User: The target is dihydrodipicolinate synthase from Coemansia, possibly just one domain of it: MECIYHEQRSPQIRYKSWTKRELSKYTGSDNGPILIAVKGKVYDVSLGRGFYGTGCAYNVFAGRDASRLLATQSFDDGMTEAELDAPIDSLQDLTDEDLESLDAYVGLFTVKYQCVGDLIED

The starting design is an 88-residue minibinder: QSLAEEAYREFKNDPAMYIRMLLMMLRRLLSLMRKRGRTDLADEARSALSEAEKALSRSKSTVSDKDLYERFRRRFERLKKEIEEYLR

Structure prediction before any mutation:
Amino acid sequence: MECIYHEQRSPQIRYKSWTKRELSKYTGSDNGPILIAVKGKVYDVSLGRGFYGTGCAYNVFAGRDASRLLATQSFDDGMTEAELDAPIDSLQDLTDEDLESLDAYVGLFTVKYQCVGDLIED
Amino acid sequence: QSLAEEAYREFKNDPAMYIRMLLMMLRRLLSLMRKRGRTDLADEARSALSEAEKALSRSKSTVSDKDLYERFRRRFERLKKEIEEYLR
Repeated sequence: MECIYHEQRSPQIRYKSWTKRELSKYTGSDNGPILIAVKGKVYDVSLGRGFYGTGCAYNVFAGRDASRLLATQSFDDGMTEAELDAPIDSLQDLTDEDLESLDAYVGLFTVKYQCVGDLIED
Repeated sequence: QSLAEEAYREFKNDPAMYIRMLLMMLRRLLSLMRKRGRTDLADEARSALSEAEKALSRSKSTVSDKDLYERFRRRFERLKKEIEEYLR
């Protein structure tokens, strides 16, 4: 993956495996890094802070596995402890239309943002 | 800076993705207005509706998947009705 930083403002996130709970710390608070998991891969979306940053419309995705919300093009009320305690969402019930949408976002994230690892179980 | 301007800046070279993001934004704005009483977002919602309609018009010939384009159009029309009814 090749990603061009416009300006380096925070430490580069090291490539690693991420649990959902580890990921949950990276919501862009204090102008920090913003990480989002999509279809099992974790992306540093800090260059998209106008969308995903604190107070921005899509901050609801930050620090989370956003796969289902992106696939269904929907929103919920934010991260919960129940979500963090559950297994990684299997996405087995997604429709073909949902999968098409999810794949479009995977393509976008792969092109626009640096992949920084894989989402794993605790 | 409006959410529509942010989406244009980020996705201007991918018409299908630009439309996806605008439709997602319309749904988000409607939800915030209804659930959180964010009536301050009314002008942003109107602006996003206008931009989504323009994007759909510009993209009819450039979104090669006709079924995808029609799904976008249907989603837009549903969201437009809901937002306009809320803003009445």

Where do they meet?

Advisor: The binder's first helix lies against target F51. Its second covers a largely hydrophobic patch including target Y58, F75, Y105 and L108, and its fourth reaches target Q73 and the acidic E97 and E100. All structures and binding outcomes here are computational estimates, and none has been measured.

User: What does M24V do? Binder M24, in the second helix, packs against target Y58, L70, Q73, F75 and Y105.

Advisor: Predicted binding is far weaker, and the model cannot place the binder reliably. Short, branched valine probably fails to reach as far among the aromatic rings as methionine.

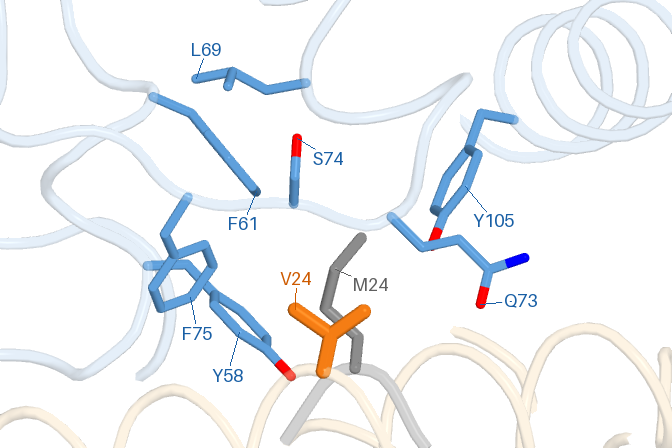
M24V near target Y58, F75 and Y105, with the old side chain gray, the new one orange and target residues blue. These views use one predicted model apiece and draw its polar contacts as dashes; some don't hold up in repeat predictions, and the text doesn't count them.

User: What about R20Y+Y86V? Binder R20, in the second helix, hydrogen-bonds to target S101 and touches A104; binder Y86, in the fourth, has no steady contact.

Advisor: The calculation strongly disfavors the pair, and no dependable pose emerges. Losing arginine's polar contact may matter, but the mutations cannot be separated.

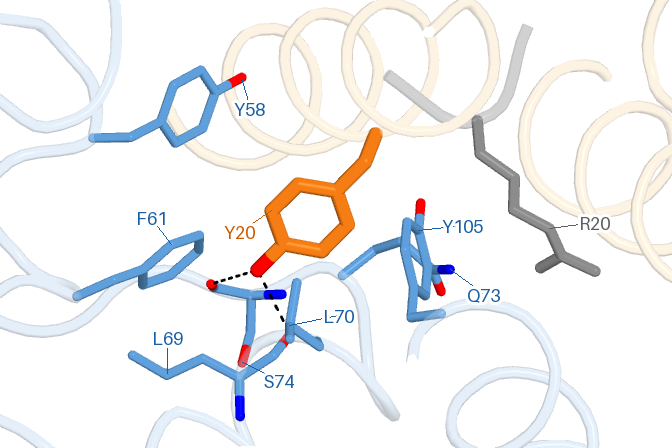
R20Y with target Y58, Q73 and Y105.

User: And E6L? Binder E6, in the first helix, rests on target F51.

Advisor: Predicted binding is stronger, making this the running best. L6 touches target G50 as well as F51, and binder R20 gains a salt bridge to target E100. Leucine may suit the edge of this ring better than a short acidic side chain.

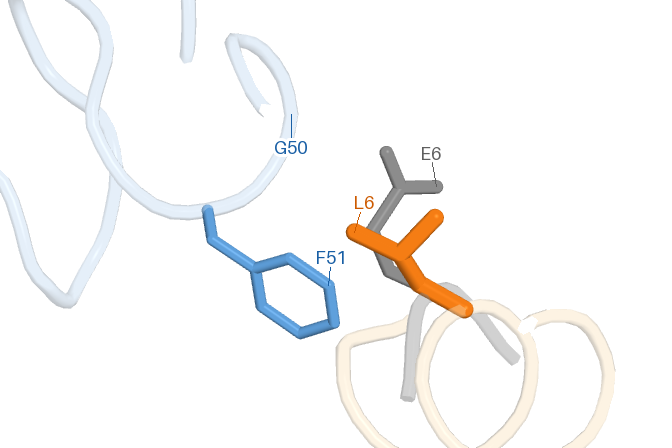
E6L with target G50 and F51.

User: How does M21N fare? Binder M21, in the second helix, now packs on target F51 and Y105.

Advisor: It is heavily disfavored by the calculation, with no trustworthy pose. Asparagine is shorter and polar, so it likely fills the space between these rings poorly.

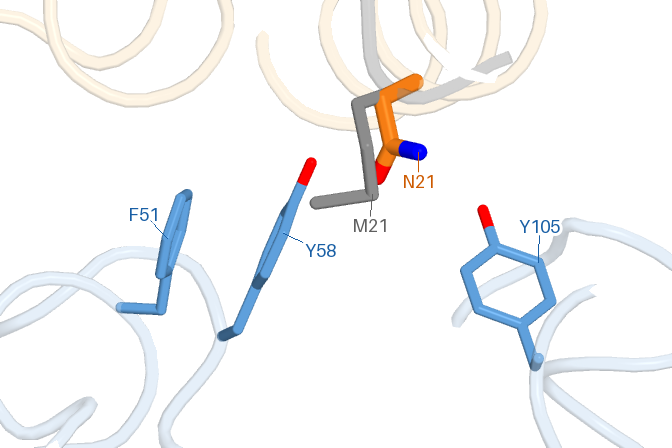
M21N with target F51, Y58 and Y105.

User: Take L6K+R20Y. Binder L6 touches target G50 and F51, while binder R20 pairs with target E100, hydrogen-bonds to S101 and lies against A104 and Y105.

Advisor: Predicted binding falls sharply, and the placement is uncertain. Tyrosine cannot supply the salt bridge, and both pairs containing R20Y fare badly. That casts suspicion on it, though neither step isolates it.

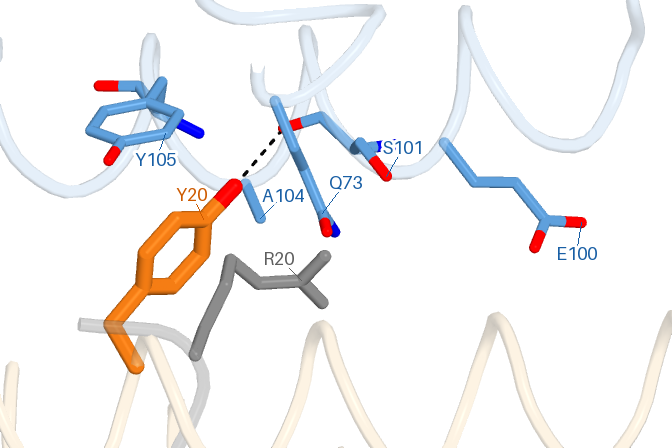
R20Y with target E100, S101, A104 and Y105.

User: What happens with L23I? Binder L23, in the second helix, has no steady target contact.

Advisor: Predicted binding is much weaker. I23 makes no steady contact either, and binder R75 loses its hydrogen bond to target Q73. The contacts hardly explain so large a drop; branching near the backbone might disturb the binder's own packing.

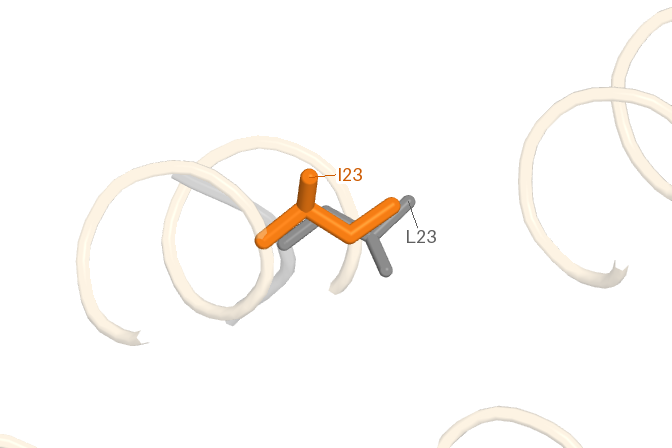
L23I, with no target residue close enough to be drawn.

User: And R28W? Binder R28, in the second helix, hydrogen-bonds to the backbone of target A57 and packs on Y58 and F75.

Advisor: The calculation disfavors it. W28 nestles against target Y58, F61, L70, Q73, S74 and F75 and hydrogen-bonds to Y105, but the bond to A57 is gone. The binder shifts, and its first helix loses contacts with target G50, F51 and K112. Accommodating the ring seems to cost more than it returns.

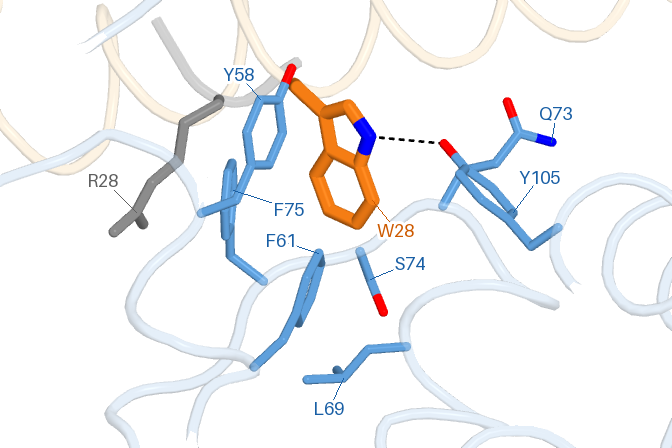
R28W with target Y58, F61, F75 and Y105.

User: What about N13D+L68R? Binder N13, in a loop, has no steady contact, and binder L68, in the fourth helix, only grazes target E100.

Advisor: Predicted binding is essentially unchanged, so the running best still carries only E6L. D13 finds no steady partner, and R68 merely brushes target E100. Binder R20 loses its bonds to target E100 and S101, yet the outcome does not reflect that.

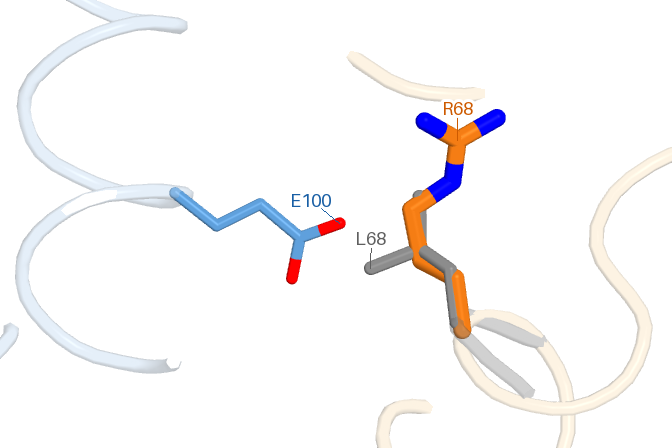
L68R with target E100.

User: How about L32S? Binder L32, in the second helix, touches target M1.

Advisor: The calculation strongly disfavors it and settles on no reliable pose. Small, polar serine may give up hydrophobic packing against the target or within the binder.

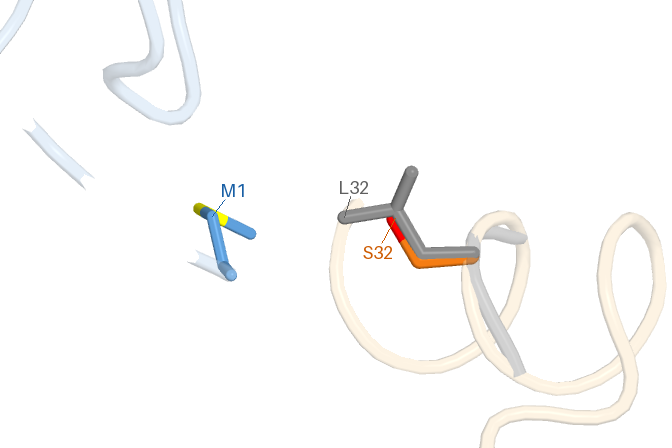
L32S with target M1, the variant laid onto the earlier design's pose.

User: What does E10L do? Binder E10, in the first helix, packs on target F51 and forms both a salt bridge and a backbone hydrogen bond with target K112.

Advisor: Predicted binding is far weaker, with no convincing placement. Leucine could plausibly pack on the ring, but it cannot pair with lysine's charge.

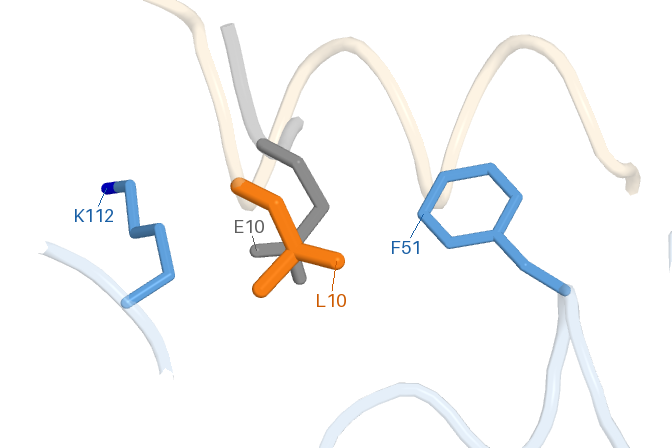
E10L with target F51 and K112.

User: And E10W, replacing that same glutamate beside target F51 and K112?

Advisor: This too is strongly disfavored by the calculation. W10 packs on target L47, F51, K112 and Y113 and keeps the backbone hydrogen bond, while binder R20 loses its salt bridge to target E100. Both replacements remove the charge facing K112, suggesting that it matters more than added hydrophobic surface.

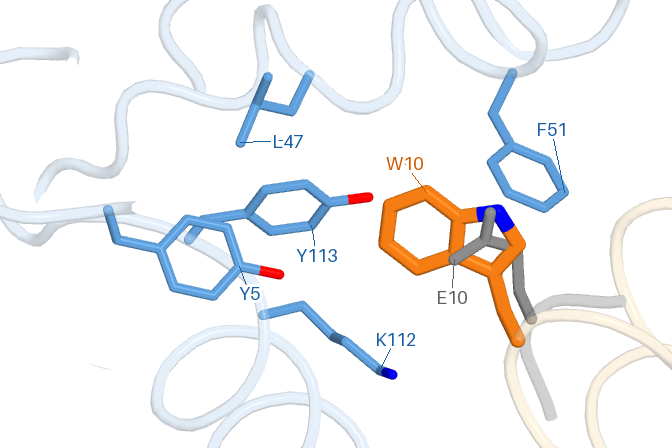
E10W with target L47, F51, K112 and Y113.

User: Consider M25A+L68R. Binder M25, in the second helix, makes a backbone hydrogen bond with target Y58, and binder L68 skims target E100.

Advisor: The calculation favors the pair, and both join E6L in the running best. A25 scarcely reaches target Y58, while R68 now forms a salt bridge with target E100. Binder L6 loses touch with target G50. A smaller residue at 25 may let the binder settle so that the charges meet, but neither mutation is tested alone.

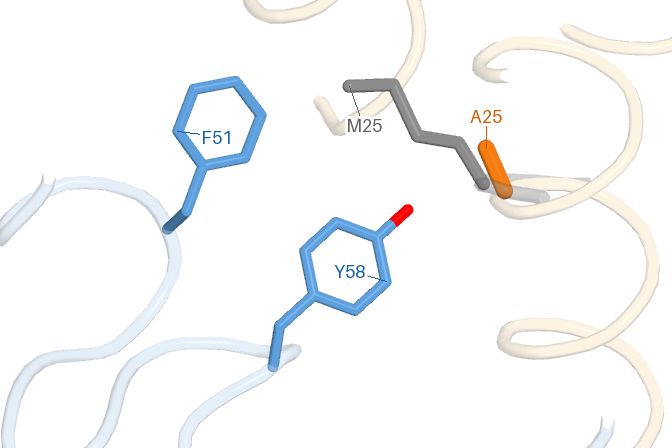
M25A with target F51 and Y58.

User: What about L6R+R75Y? Binder L6 rests on target F51; binder R75, in the fourth helix, packs on target Q73 and pairs with E97.

Advisor: Predicted binding drops steeply, and the pose becomes unreliable. Removing a positive charge beside the acidic target helix is a plausible cause, although L6R could contribute.

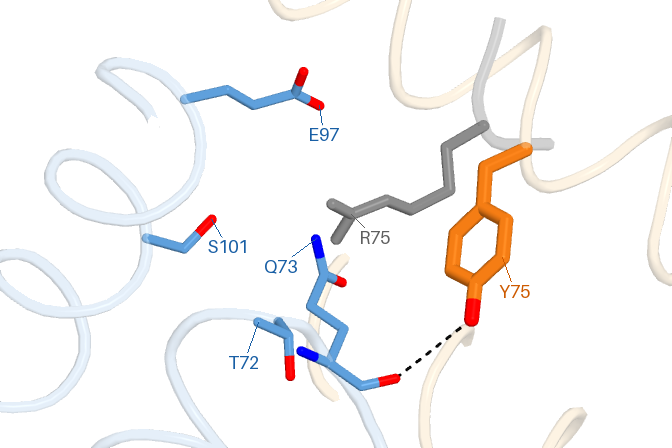
R75Y with target T72, Q73, E97 and S101.

User: And R36V? Binder R36, in the second helix, has no steady target contact.

Advisor: It is heavily disfavored by the calculation, which cannot dock the binder with confidence. The contacts offer no explanation, though valine generally supports a helix less well than arginine.

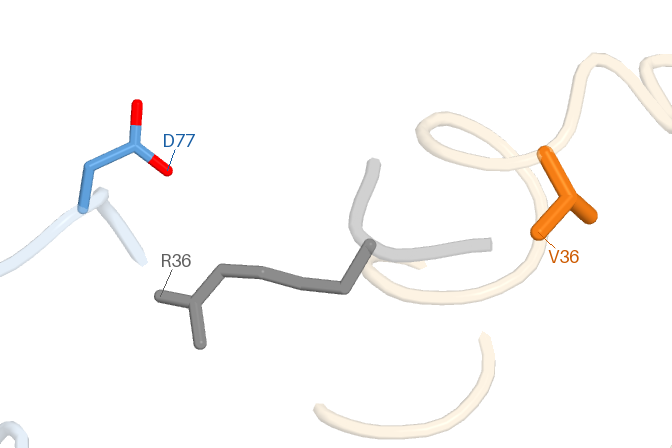
R36V with target D77, the variant laid onto the earlier design's pose.

User: How does R28M fare? Binder R28 still bonds to the backbone of target A57 and lies against Y58 and F75.

Advisor: Predicted binding is much weaker. M28 packs on target Y58, F61, Q73, F75 and Y105, but the binder shifts, parting its F11 from target F51, M17 from L108 and M24 from Y58. As with tryptophan, the bond to A57 disappears, so arginine probably helps hold the helix in register.

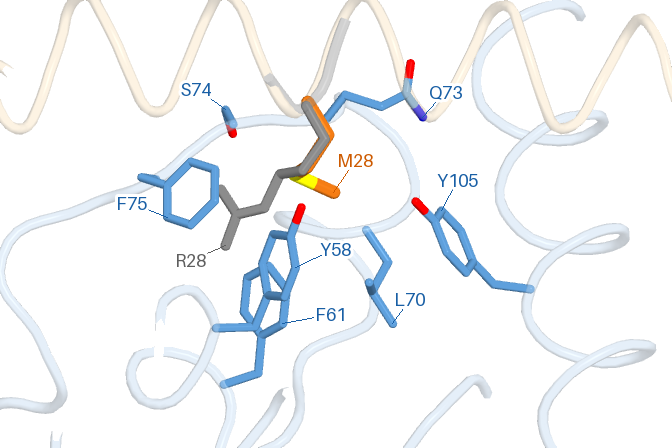
R28M with target Y58, F61, F75 and Y105, the old binder laid onto the new pose.

User: What does L6K do by itself? Binder L6 packs on target F51.

Advisor: The calculation favors it, and it becomes the running best. K6 keeps the F51 contact and adds a hydrogen bond to the backbone of target G50. Lysine's hydrocarbon stem can apparently rest on the ring while its tip reaches a carbonyl. This also points toward R20Y as the liability in L6K+R20Y, although the rest of the binder differs between these steps.

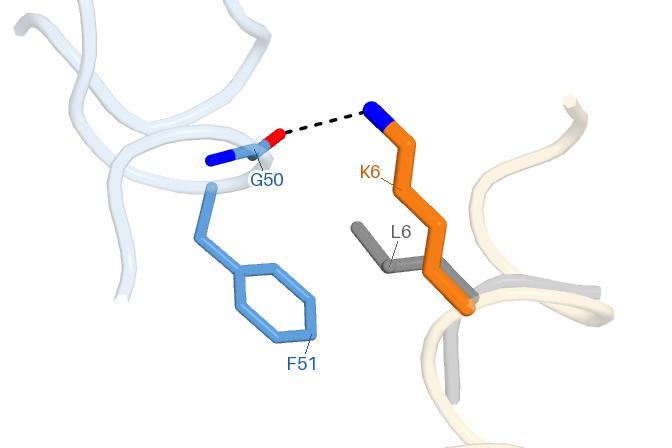
L6K with target G50 and F51.

User: Which design is best overall?

Advisor: It carries E6K+M25A+L68R relative to the start, with far stronger predicted binding and a confidently modelled interface: QSLAEKAYREFKNDPAMYIRMLLMALRRLLSLMRKRGRTDLADEARSALSEAEKALSRSKSTVSDKDRYERFRRRFERLKKEIEEYLR

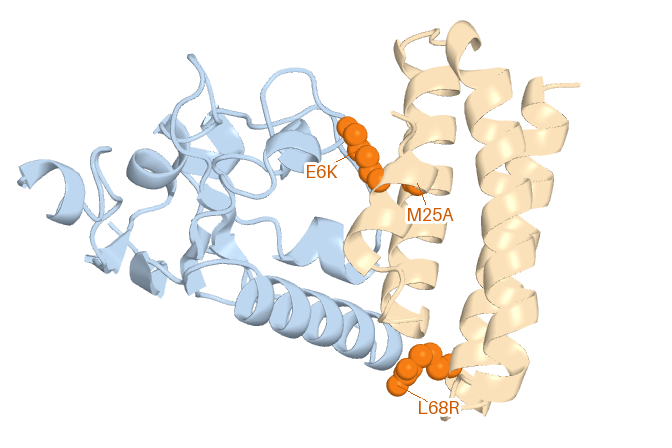
The whole final complex, with the target pale blue, the binder pale orange and the side chains that differ from the start as orange spheres.

User: What does this target want from a binder?

Advisor: The predictions favor long, flexible hydrophobic side chains at binder 21 and 24, against target Y105 and, for 24, Y58 and F75. Binder F11 and M17 extend that packing to target L108, though neither is varied.

Around this core, they favor polar partners: binder K6 for the backbone of target G50, E10 for target K112, and R28 for the backbone of target A57. Binder arginines at 20, 68, 71 and 75 suit the region of target Q73, E97, E100 and S101, and alanine works at 25 alongside R68, but their individual contributions are not isolated.

The predictions argue against shortening binder 21 or 24, and against trading the charges at 10 or 28 for hydrophobic side chains, even ones that touch more of the target. They also favor keeping binder L23, L32 and R36, where replacements fare badly despite little or no direct contact.